Student: The target is the sulfurtransferase complex subunit TusB.

Target sequence: MILHTVNKSPQNPALKTCLRVAAKDSAILLIEDGVYAALEGTELEGLRDHQVYALAPDVKARGILDKLSSQITLVDYAGFVVLTEQYDCVQSWY

Starting minibinder: QANIARNVILSRGAELGYLVLKRKGGFYYYEAKNAEEARKVARRFRNEPVEGAKKISREEAVKYLEEISKLRQ

The two are predicted to dock like this:
Amino acid sequence: MILHTVNKSPQNPALKTCLRVAAKDSAILLIEDGVYAALEGTELEGLRDHQVYALAPDVKARGILDKLSSQITLVDYAGFVVLTEQYDCVQSWY
Amino acid sequence: QANIARNVILSRGAELGYLVLKRKGGFYYYEAKNAEEARKVARRFRNEPVEGAKKISREEAVKYLEEISKLRQ
């Protein structure tokens, strides 16, 4: 099982490429500008097929906390570290 | 254009030269001279030993990630 982290906004091809190759049992963690993909109304093929997390400090810093899709699970830095331990491998897209 | 690294917990610090790394059994911290070195280390670091990386606790990994996020200000 792989935890994918993505730090680029959905305008960058990184998340789309990640979703194209991600196995069904993998998770996505959105960090930095990647948290913009967590906004309600985001339409990306495959995104809804995964457990999707967003890093709460990055969401709060961008002022979008009250605009997130209900799919998204927020984590803090301690939760981020816990996630890296729950998966066999971390694959960072940057 | 996407860069991919395995067993690297990339925060915003990879562009600043600070890496928090995850391997089986532990976390590591690596401080590069610059962003170019950080990228080289991140691509090279998979299951190999990481020369120059400091082994850190889980709690230290959390603290490093928090501190690195402050440096982007």
């Amino acid at each position: 099982m792989i935890l994918h982290t993505v730090n680029k906004s959905p305008q960058n091809p990184a998340l789309k490429t990640c979703l194209r190759v991600a196995a069904k049992d993998s998770a996505i963690l959105l960090i930095e500008d990647g948290v913009y993909a967590a906004l309600e109304g985001t339409e990306l093929e495959g995104l809804r097929d995964h457990q999707v997390y967003a890093l709460a400090p990055d969401v709060k810093a961008r002022g979008i906390l009250d605009k997130l899709s209900s799919q998204i699970t927020l984590v803090d830095y301690a939760g981020f570290v816990v996630l890296t331990e729950q998966y066999d491998c971390v694959q960072s897209w940057y | 254009q996407a860069n991919i690294a395995r067993n690297v917990i990339l925060s915003r610090g990879a562009e600043l030269g600070y890496l928090v790394l995850k391997r089986k059994g532990g976390f590591y911290y690596y401080e590069a001279k610059n962003a170019e070195e950080a990228r080289k280390v991140a691509r090279r670091f998979r299951n190999e030993p990481v020369e120059g990386a400091k082994k850190i606790s889980r709690e230290e990994a959390v603290k490093y990630l928090e501190e690195i996020s402050k440096l982007r200000q």

All structures and binding outcomes here are computed, not measured.

Is Ser11Ala a gain-of-affinity substitution in the binder?

Tutor: Yes, predicted affinity improves. Ser11, in the binder's first helix, has no consistent partner, whereas alanine rests against target Tyr94. A methyl group probably suits that ring better than a hydroxyl does. Binder Asn7 also gains a hydrogen bond to the backbone of target Val90. This candidate becomes the running best.

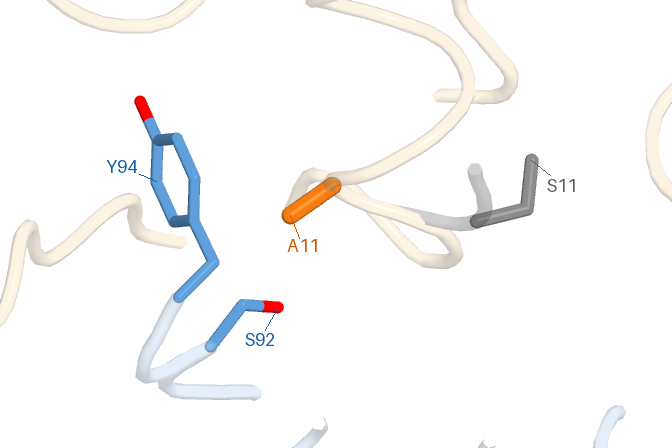
Ser11Ala near target Ser92 and Tyr94, with the old side chain gray, the new one orange and target residues blue. Throughout, dashed lines are the polar contacts of just the one model drawn; some don't hold up in repeat predictions, and the text doesn't count them.

Student: I'm thinking about Ile4Tyr/Asn7Trp. Is it worth it?

Tutor: Probably not; binding is predicted to fall sharply. Ile4, in the binder's first strand, lies against target Gln91 and Trp93, while loop residue Asn7 hydrogen-bonds to target Val90. In the variant the binder shifts: tyrosine meets target Ile2, tryptophan only grazes Val90, and binder Asn3 loses its bonds to target Tyr94.

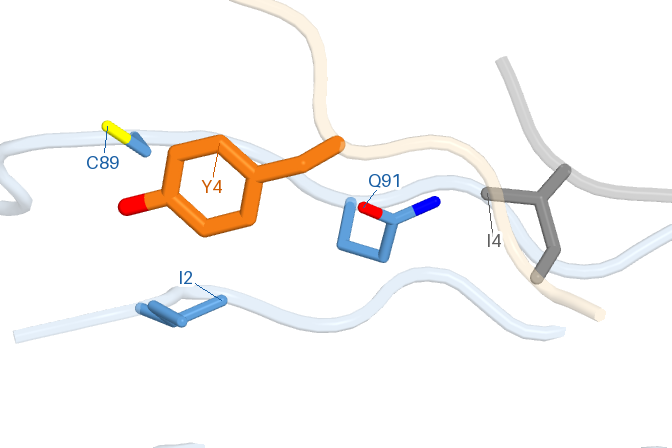
Ile4Tyr near target Ile2, Cys89 and Gln91, with the old binder overlaid on the new pose.

Student: How should Asn3Glu/Lys22Gln be ranked against the running best?

Tutor: Below it in predicted binding. Glu3 still touches target Tyr94 but lacks both of asparagine's hydrogen bonds. In the binder's second strand, Lys22 bonds to the backbone of target Thr84, which glutamine hardly reaches. Either loss could matter.

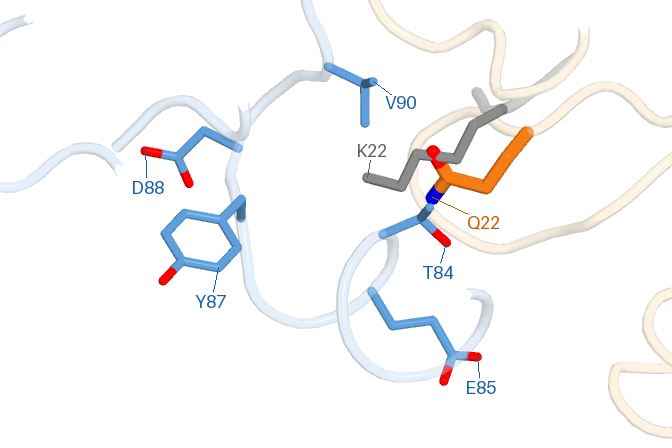
Lys22Gln among target Thr84, Glu85 and Tyr87.

Student: My colleague thinks Asn7Val binds more poorly than the running best. Is that true?

Tutor: Yes, far more poorly in the prediction. Asn7 holds target Val90 through both backbone and side chain; with valine, the binder cannot be placed reliably. A branched side chain may disfavor the loop shape needed for that backbone pairing.

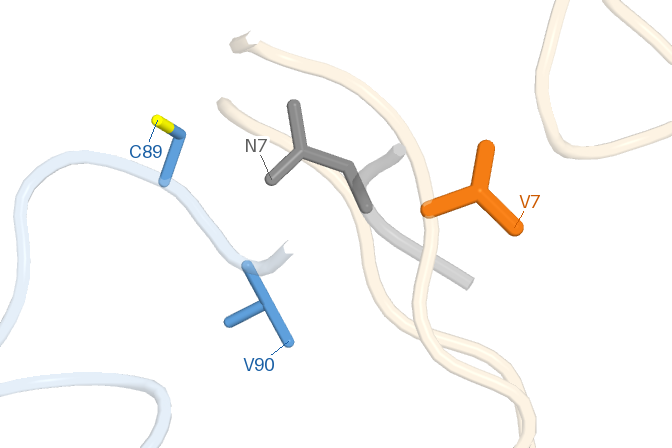
Asn7Val beside target Cys89 and Val90.

Student: Will the target be bound less tightly after Ile9Ser/Phe27Tyr?

Tutor: Yes, much weaker binding is expected. The binder's loop residue Ile9 covers target Phe80 and Thr84, and Phe27, in its third strand, covers target Val81 and Glu85. The variant has no dependable pose. Both substitutions add a hydroxyl where nonpolar packing may be preferred.

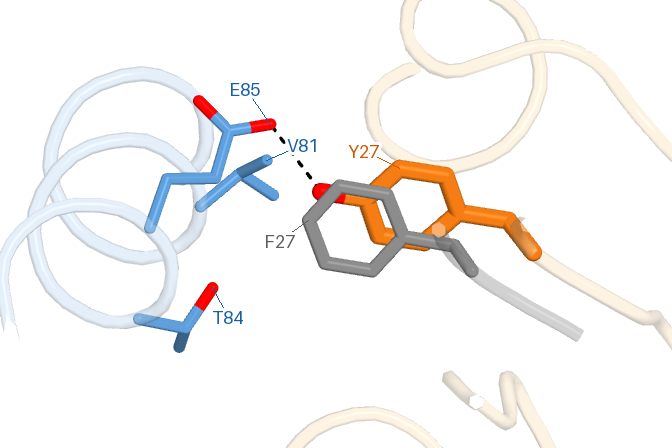
Phe27Tyr with target Val81, Thr84 and Glu85.

Student: Is binding enhanced by Glu66Asn?

Tutor: No, predicted binding is diminished. Both side chains reach target Tyr77 from the binder's third helix, so the local contacts don't explain it. Farther away, binder Arg6 leaves target Cys89 and binder Asn7 loses its side-chain bond, though binder Lys22 gains contact with target Glu85.

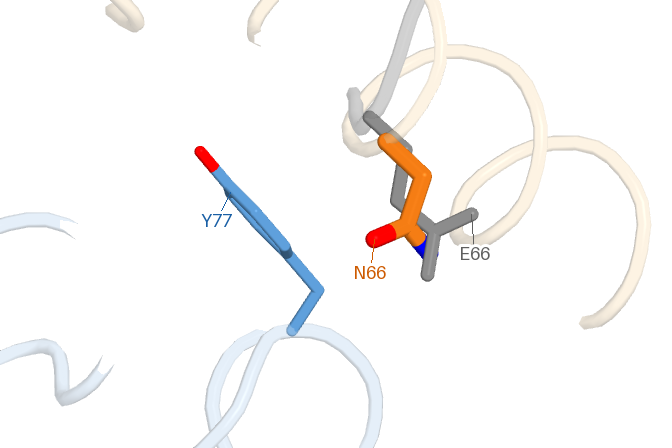
Glu66Asn beside target Tyr77.

Student: Is Ile9Leu a gain-of-affinity substitution?

Tutor: Yes, computed affinity improves. Leucine keeps isoleucine's contacts with target Phe80 and Thr84 and also reaches Val90. Branching farther from the backbone seems to fit this largely nonpolar patch better. Leu9 joins Ala11 in the running best.

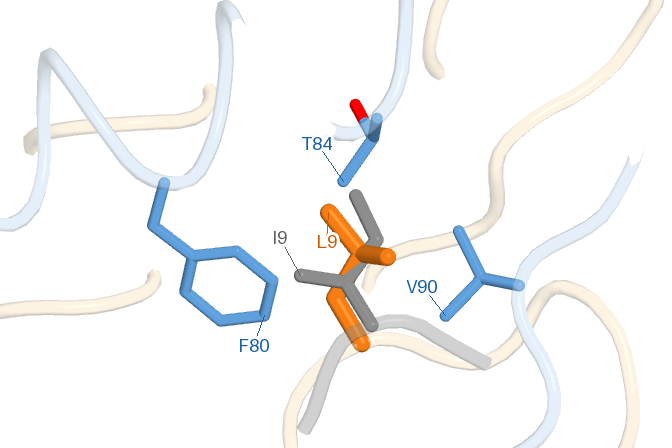
Ile9Leu among target Phe80, Thr84 and Val90.

Student: Would Asn3Tyr be worth making?

Tutor: Probably not; a large drop in binding is predicted. Tyrosine keeps the backbone pairing and packing with target Tyr94 but loses asparagine's side-chain bond. Hydrogen bonds from binder Arg6 and Val8 to target Gln91 and Ser92 also disappear, suggesting that the bulky ring disturbs the neighboring stretch.

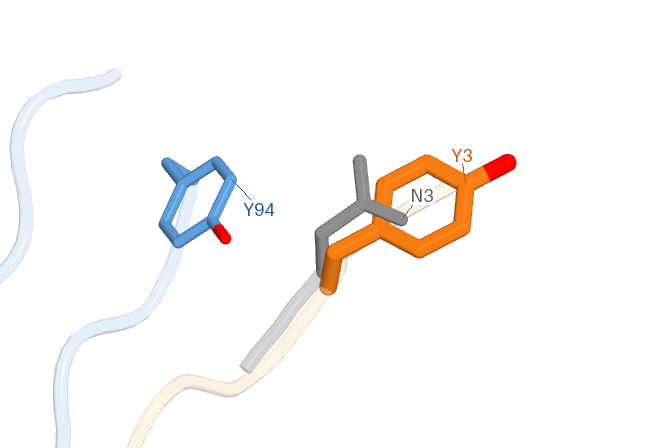
Asn3Tyr beside target Tyr94.

Student: Where does Phe27Tyr alone rank against the running best?

Tutor: Below it in modelled binding. The ring still meets target Val81, but trades packing against Glu85 for hydrogen bonds to target Thr84 and Glu85. Those bonds may not repay the cost of taking polar groups out of water.

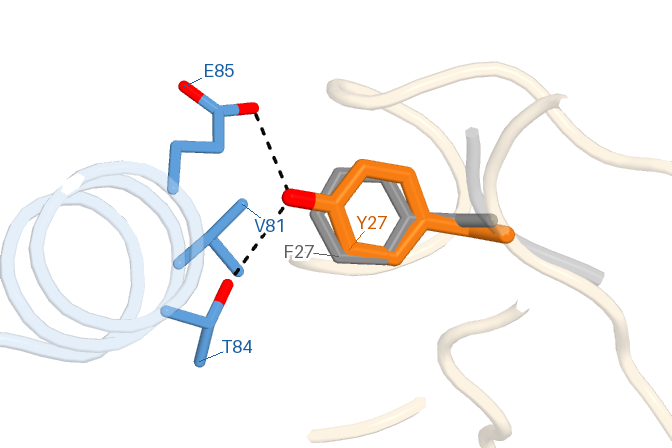
Phe27Tyr near target Val81, Thr84 and Glu85.

Student: Does Ile4Tyr/Val62Phe bind more poorly, as my colleague suspects?

Tutor: Yes, predicted binding is far poorer, with no trustworthy placement. Ile4 ordinarily touches target Gln91 and Trp93, and Val62, in the binder's third helix, nestles among target Tyr77, Ala78 and Val81. Phenylalanine may be too large there, though this pair cannot isolate its effect.

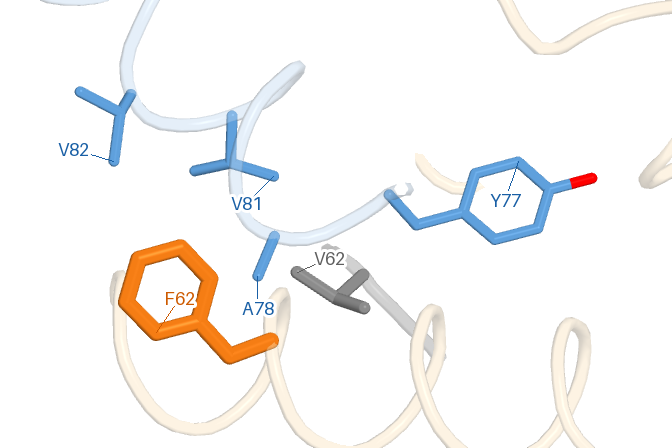
Val62Phe among target Tyr77, Ala78, Val81 and Val82.

Student: Will the target be held less tightly after Ala11Glu/Ala61Arg?

Tutor: Yes, much less tightly, by prediction. Binder Ala11 sits against target Tyr94, and Ala61, in the third helix, just brushes target Val81. Long charged side chains plausibly fit badly against these surfaces, but the variant's pose is too uncertain to show how.

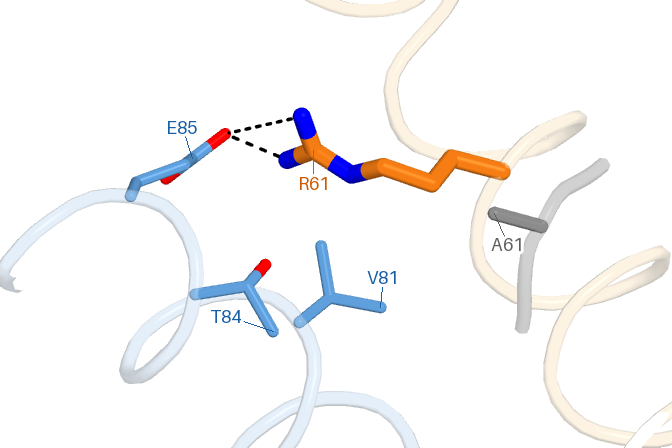
Ala61Arg near target Val81, Thr84 and Glu85.

Student: Is binding enhanced by Ile4Tyr/Lys22Gln?

Tutor: Yes, predicted binding is enhanced. Tyr4 keeps isoleucine's partners, target Gln91 and Trp93, perhaps offering them a broader face. Gln22 retains target Thr84 but gives up Glu85. Binder Ala2 gains target Thr17, yet binder Asn3 and Asn7 lose their side-chain bonds and Leu9 leaves target Val90, so the contacts don't fully explain the gain. Both substitutions appear in earlier losing pairs, and neither can take sole credit here. Both enter the running best.

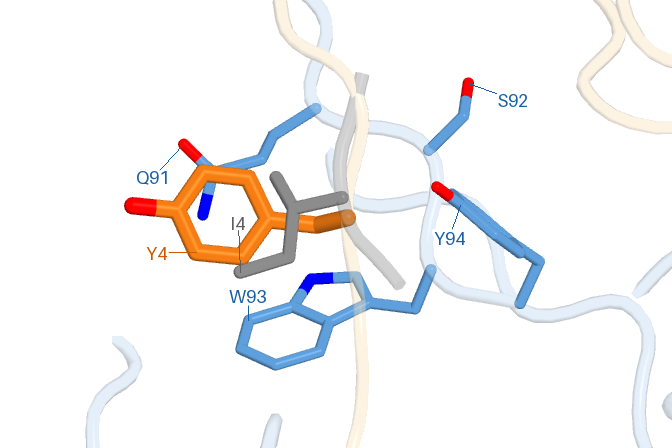
Ile4Tyr alongside target Gln91, Ser92, Trp93 and Tyr94.

Student: Does Ala2Lys/Glu66Val bring a gain in affinity?

Tutor: No, it greatly reduces predicted affinity. Ala2, in the binder's opening loop, tucks against target Ala14, Thr17 and Trp93, whereas lysine finds no lasting partner. Binder Asn3 and Tyr4 also lose packing with target Tyr94 and Trp93. Val66 keeps glutamate's contact with target Tyr77, so lysine is the likelier cause, though that is unproven.

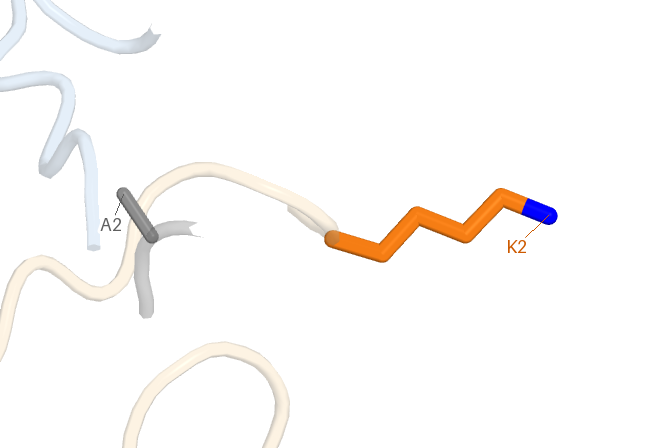
Ala2Lys, with the old binder overlaid on the new pose and no target residue near enough to draw.

Student: I'm considering Leu9Ile/Phe27Val. Is it worthwhile?

Tutor: Probably not; binding is predicted to fall steeply, and no convincing pose emerges. Position 9 returns to the less favored isoleucine beside target Phe80 and Thr84, while valine removes the ring covering target Val81 and Glu85. Both may weaken packing on that target helix.

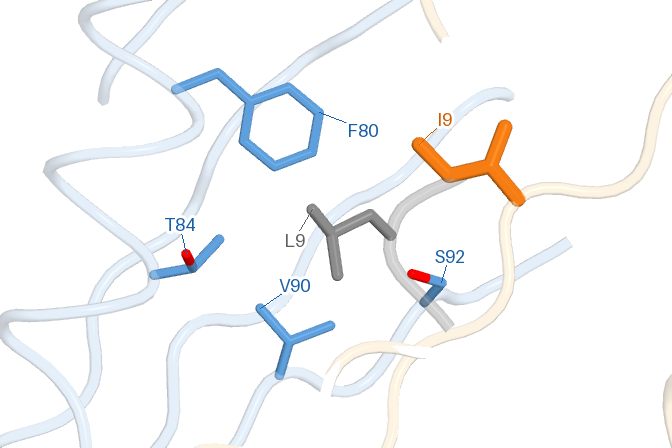
Leu9Ile near target Phe80, Thr84, Val90 and Ser92, with the variant overlaid on the earlier pose.

Student: How should Ala2Leu be ranked against the running best?

Tutor: Far below it in predicted binding. Leucine loses alanine's contacts with target Ala14, Thr17 and Trp93, and the binder shifts, pulling its Asn3 off target Tyr94 and its Tyr4 off target Gln91. Since nonpolar leucine loses this site just as lysine does, size is the likely problem.

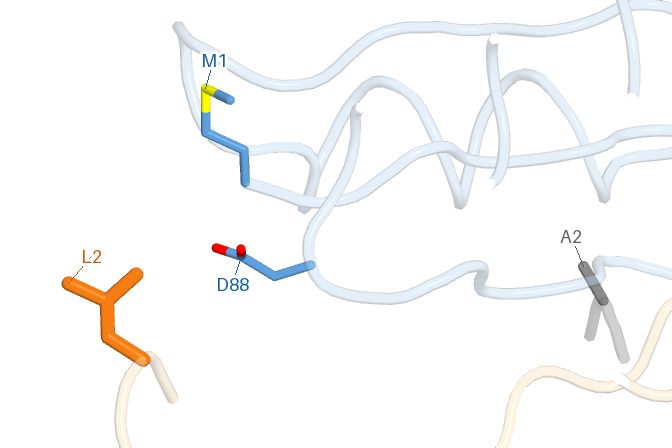
Ala2Leu near target Met1 and Asp88, with the old binder overlaid on the new pose.

Student: My colleague expects Tyr4Ile/Arg6Tyr to bind more poorly. What is your opinion?

Tutor: The prediction agrees, by a wide margin. Ile4 touches target Gln91 and Trp93 as tyrosine does. On the same binder strand, Arg6 lies against target Cys89 and hydrogen-bonds to Gln91, whereas Tyr6 merely touches Gln91. Added contacts from binder Asn3 and Ala5 to target Tyr94 don't compensate. Losing arginine's reach may matter, but so may the reversion at position 4.

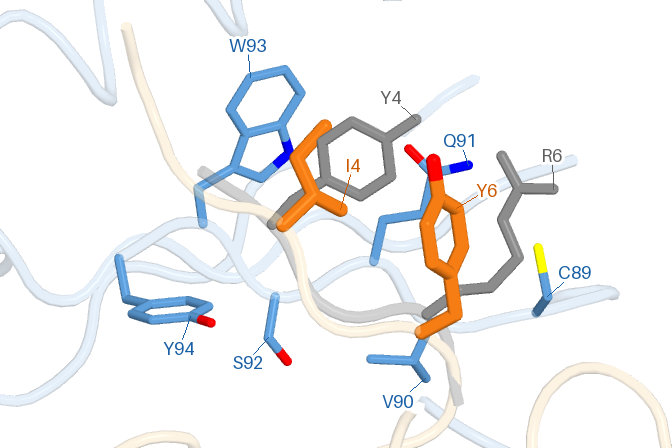
Tyr4Ile/Arg6Tyr along target residues Cys89 to Tyr94.

Student: Which candidate is best overall?

Tutor: The one carrying Ile4Tyr/Ile9Leu/Ser11Ala/Lys22Gln. It is predicted to bind far better than the start, with a confidently modelled interface.

Final sequence: QANYARNVLLARGAELGYLVLQRKGGFYYYEAKNAEEARKVARRFRNEPVEGAKKISREEAVKYLEEISKLRQ

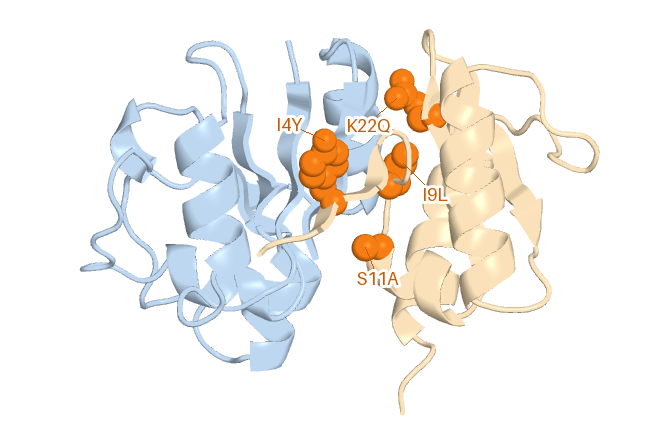
The final complex, with the target pale blue, the binder pale orange and side chains that differ from the start as orange spheres.

Student: What does this target want from a binder?

Tutor: The predictions favor two adjoining grips. In the first, binder Asn3, Ala5 and Asn7 pair backbone to backbone with Tyr94, Ser92 and Val90 of the target's last strand. Asparagine is preferred at binder positions 3 and 7, and small alanines at 2 and 11. Tyr4 and Arg6 lie along that strand, though their support comes only from paired substitutions, with Tyr4 gaining alongside Gln22.

The second grip is on the target helix from Tyr77 to Glu85. It favors nonpolar binder residues that fit: leucine at 9, phenylalanine at 27 and probably compact valine at 62. Glutamate is preferred to asparagine at 66. Binder Leu65 and Ser69 also meet target Tyr77, and binder Arg58 forms a salt bridge with target Glu85, but no candidate varies them.

The predictions argue against bulk at binder positions 2 and 3, valine at 7 and a hydroxyl on the ring at 27, even one that adds hydrogen bonds. Less certainly, they also disfavor serine at 9 and long charged side chains at 11 and 61.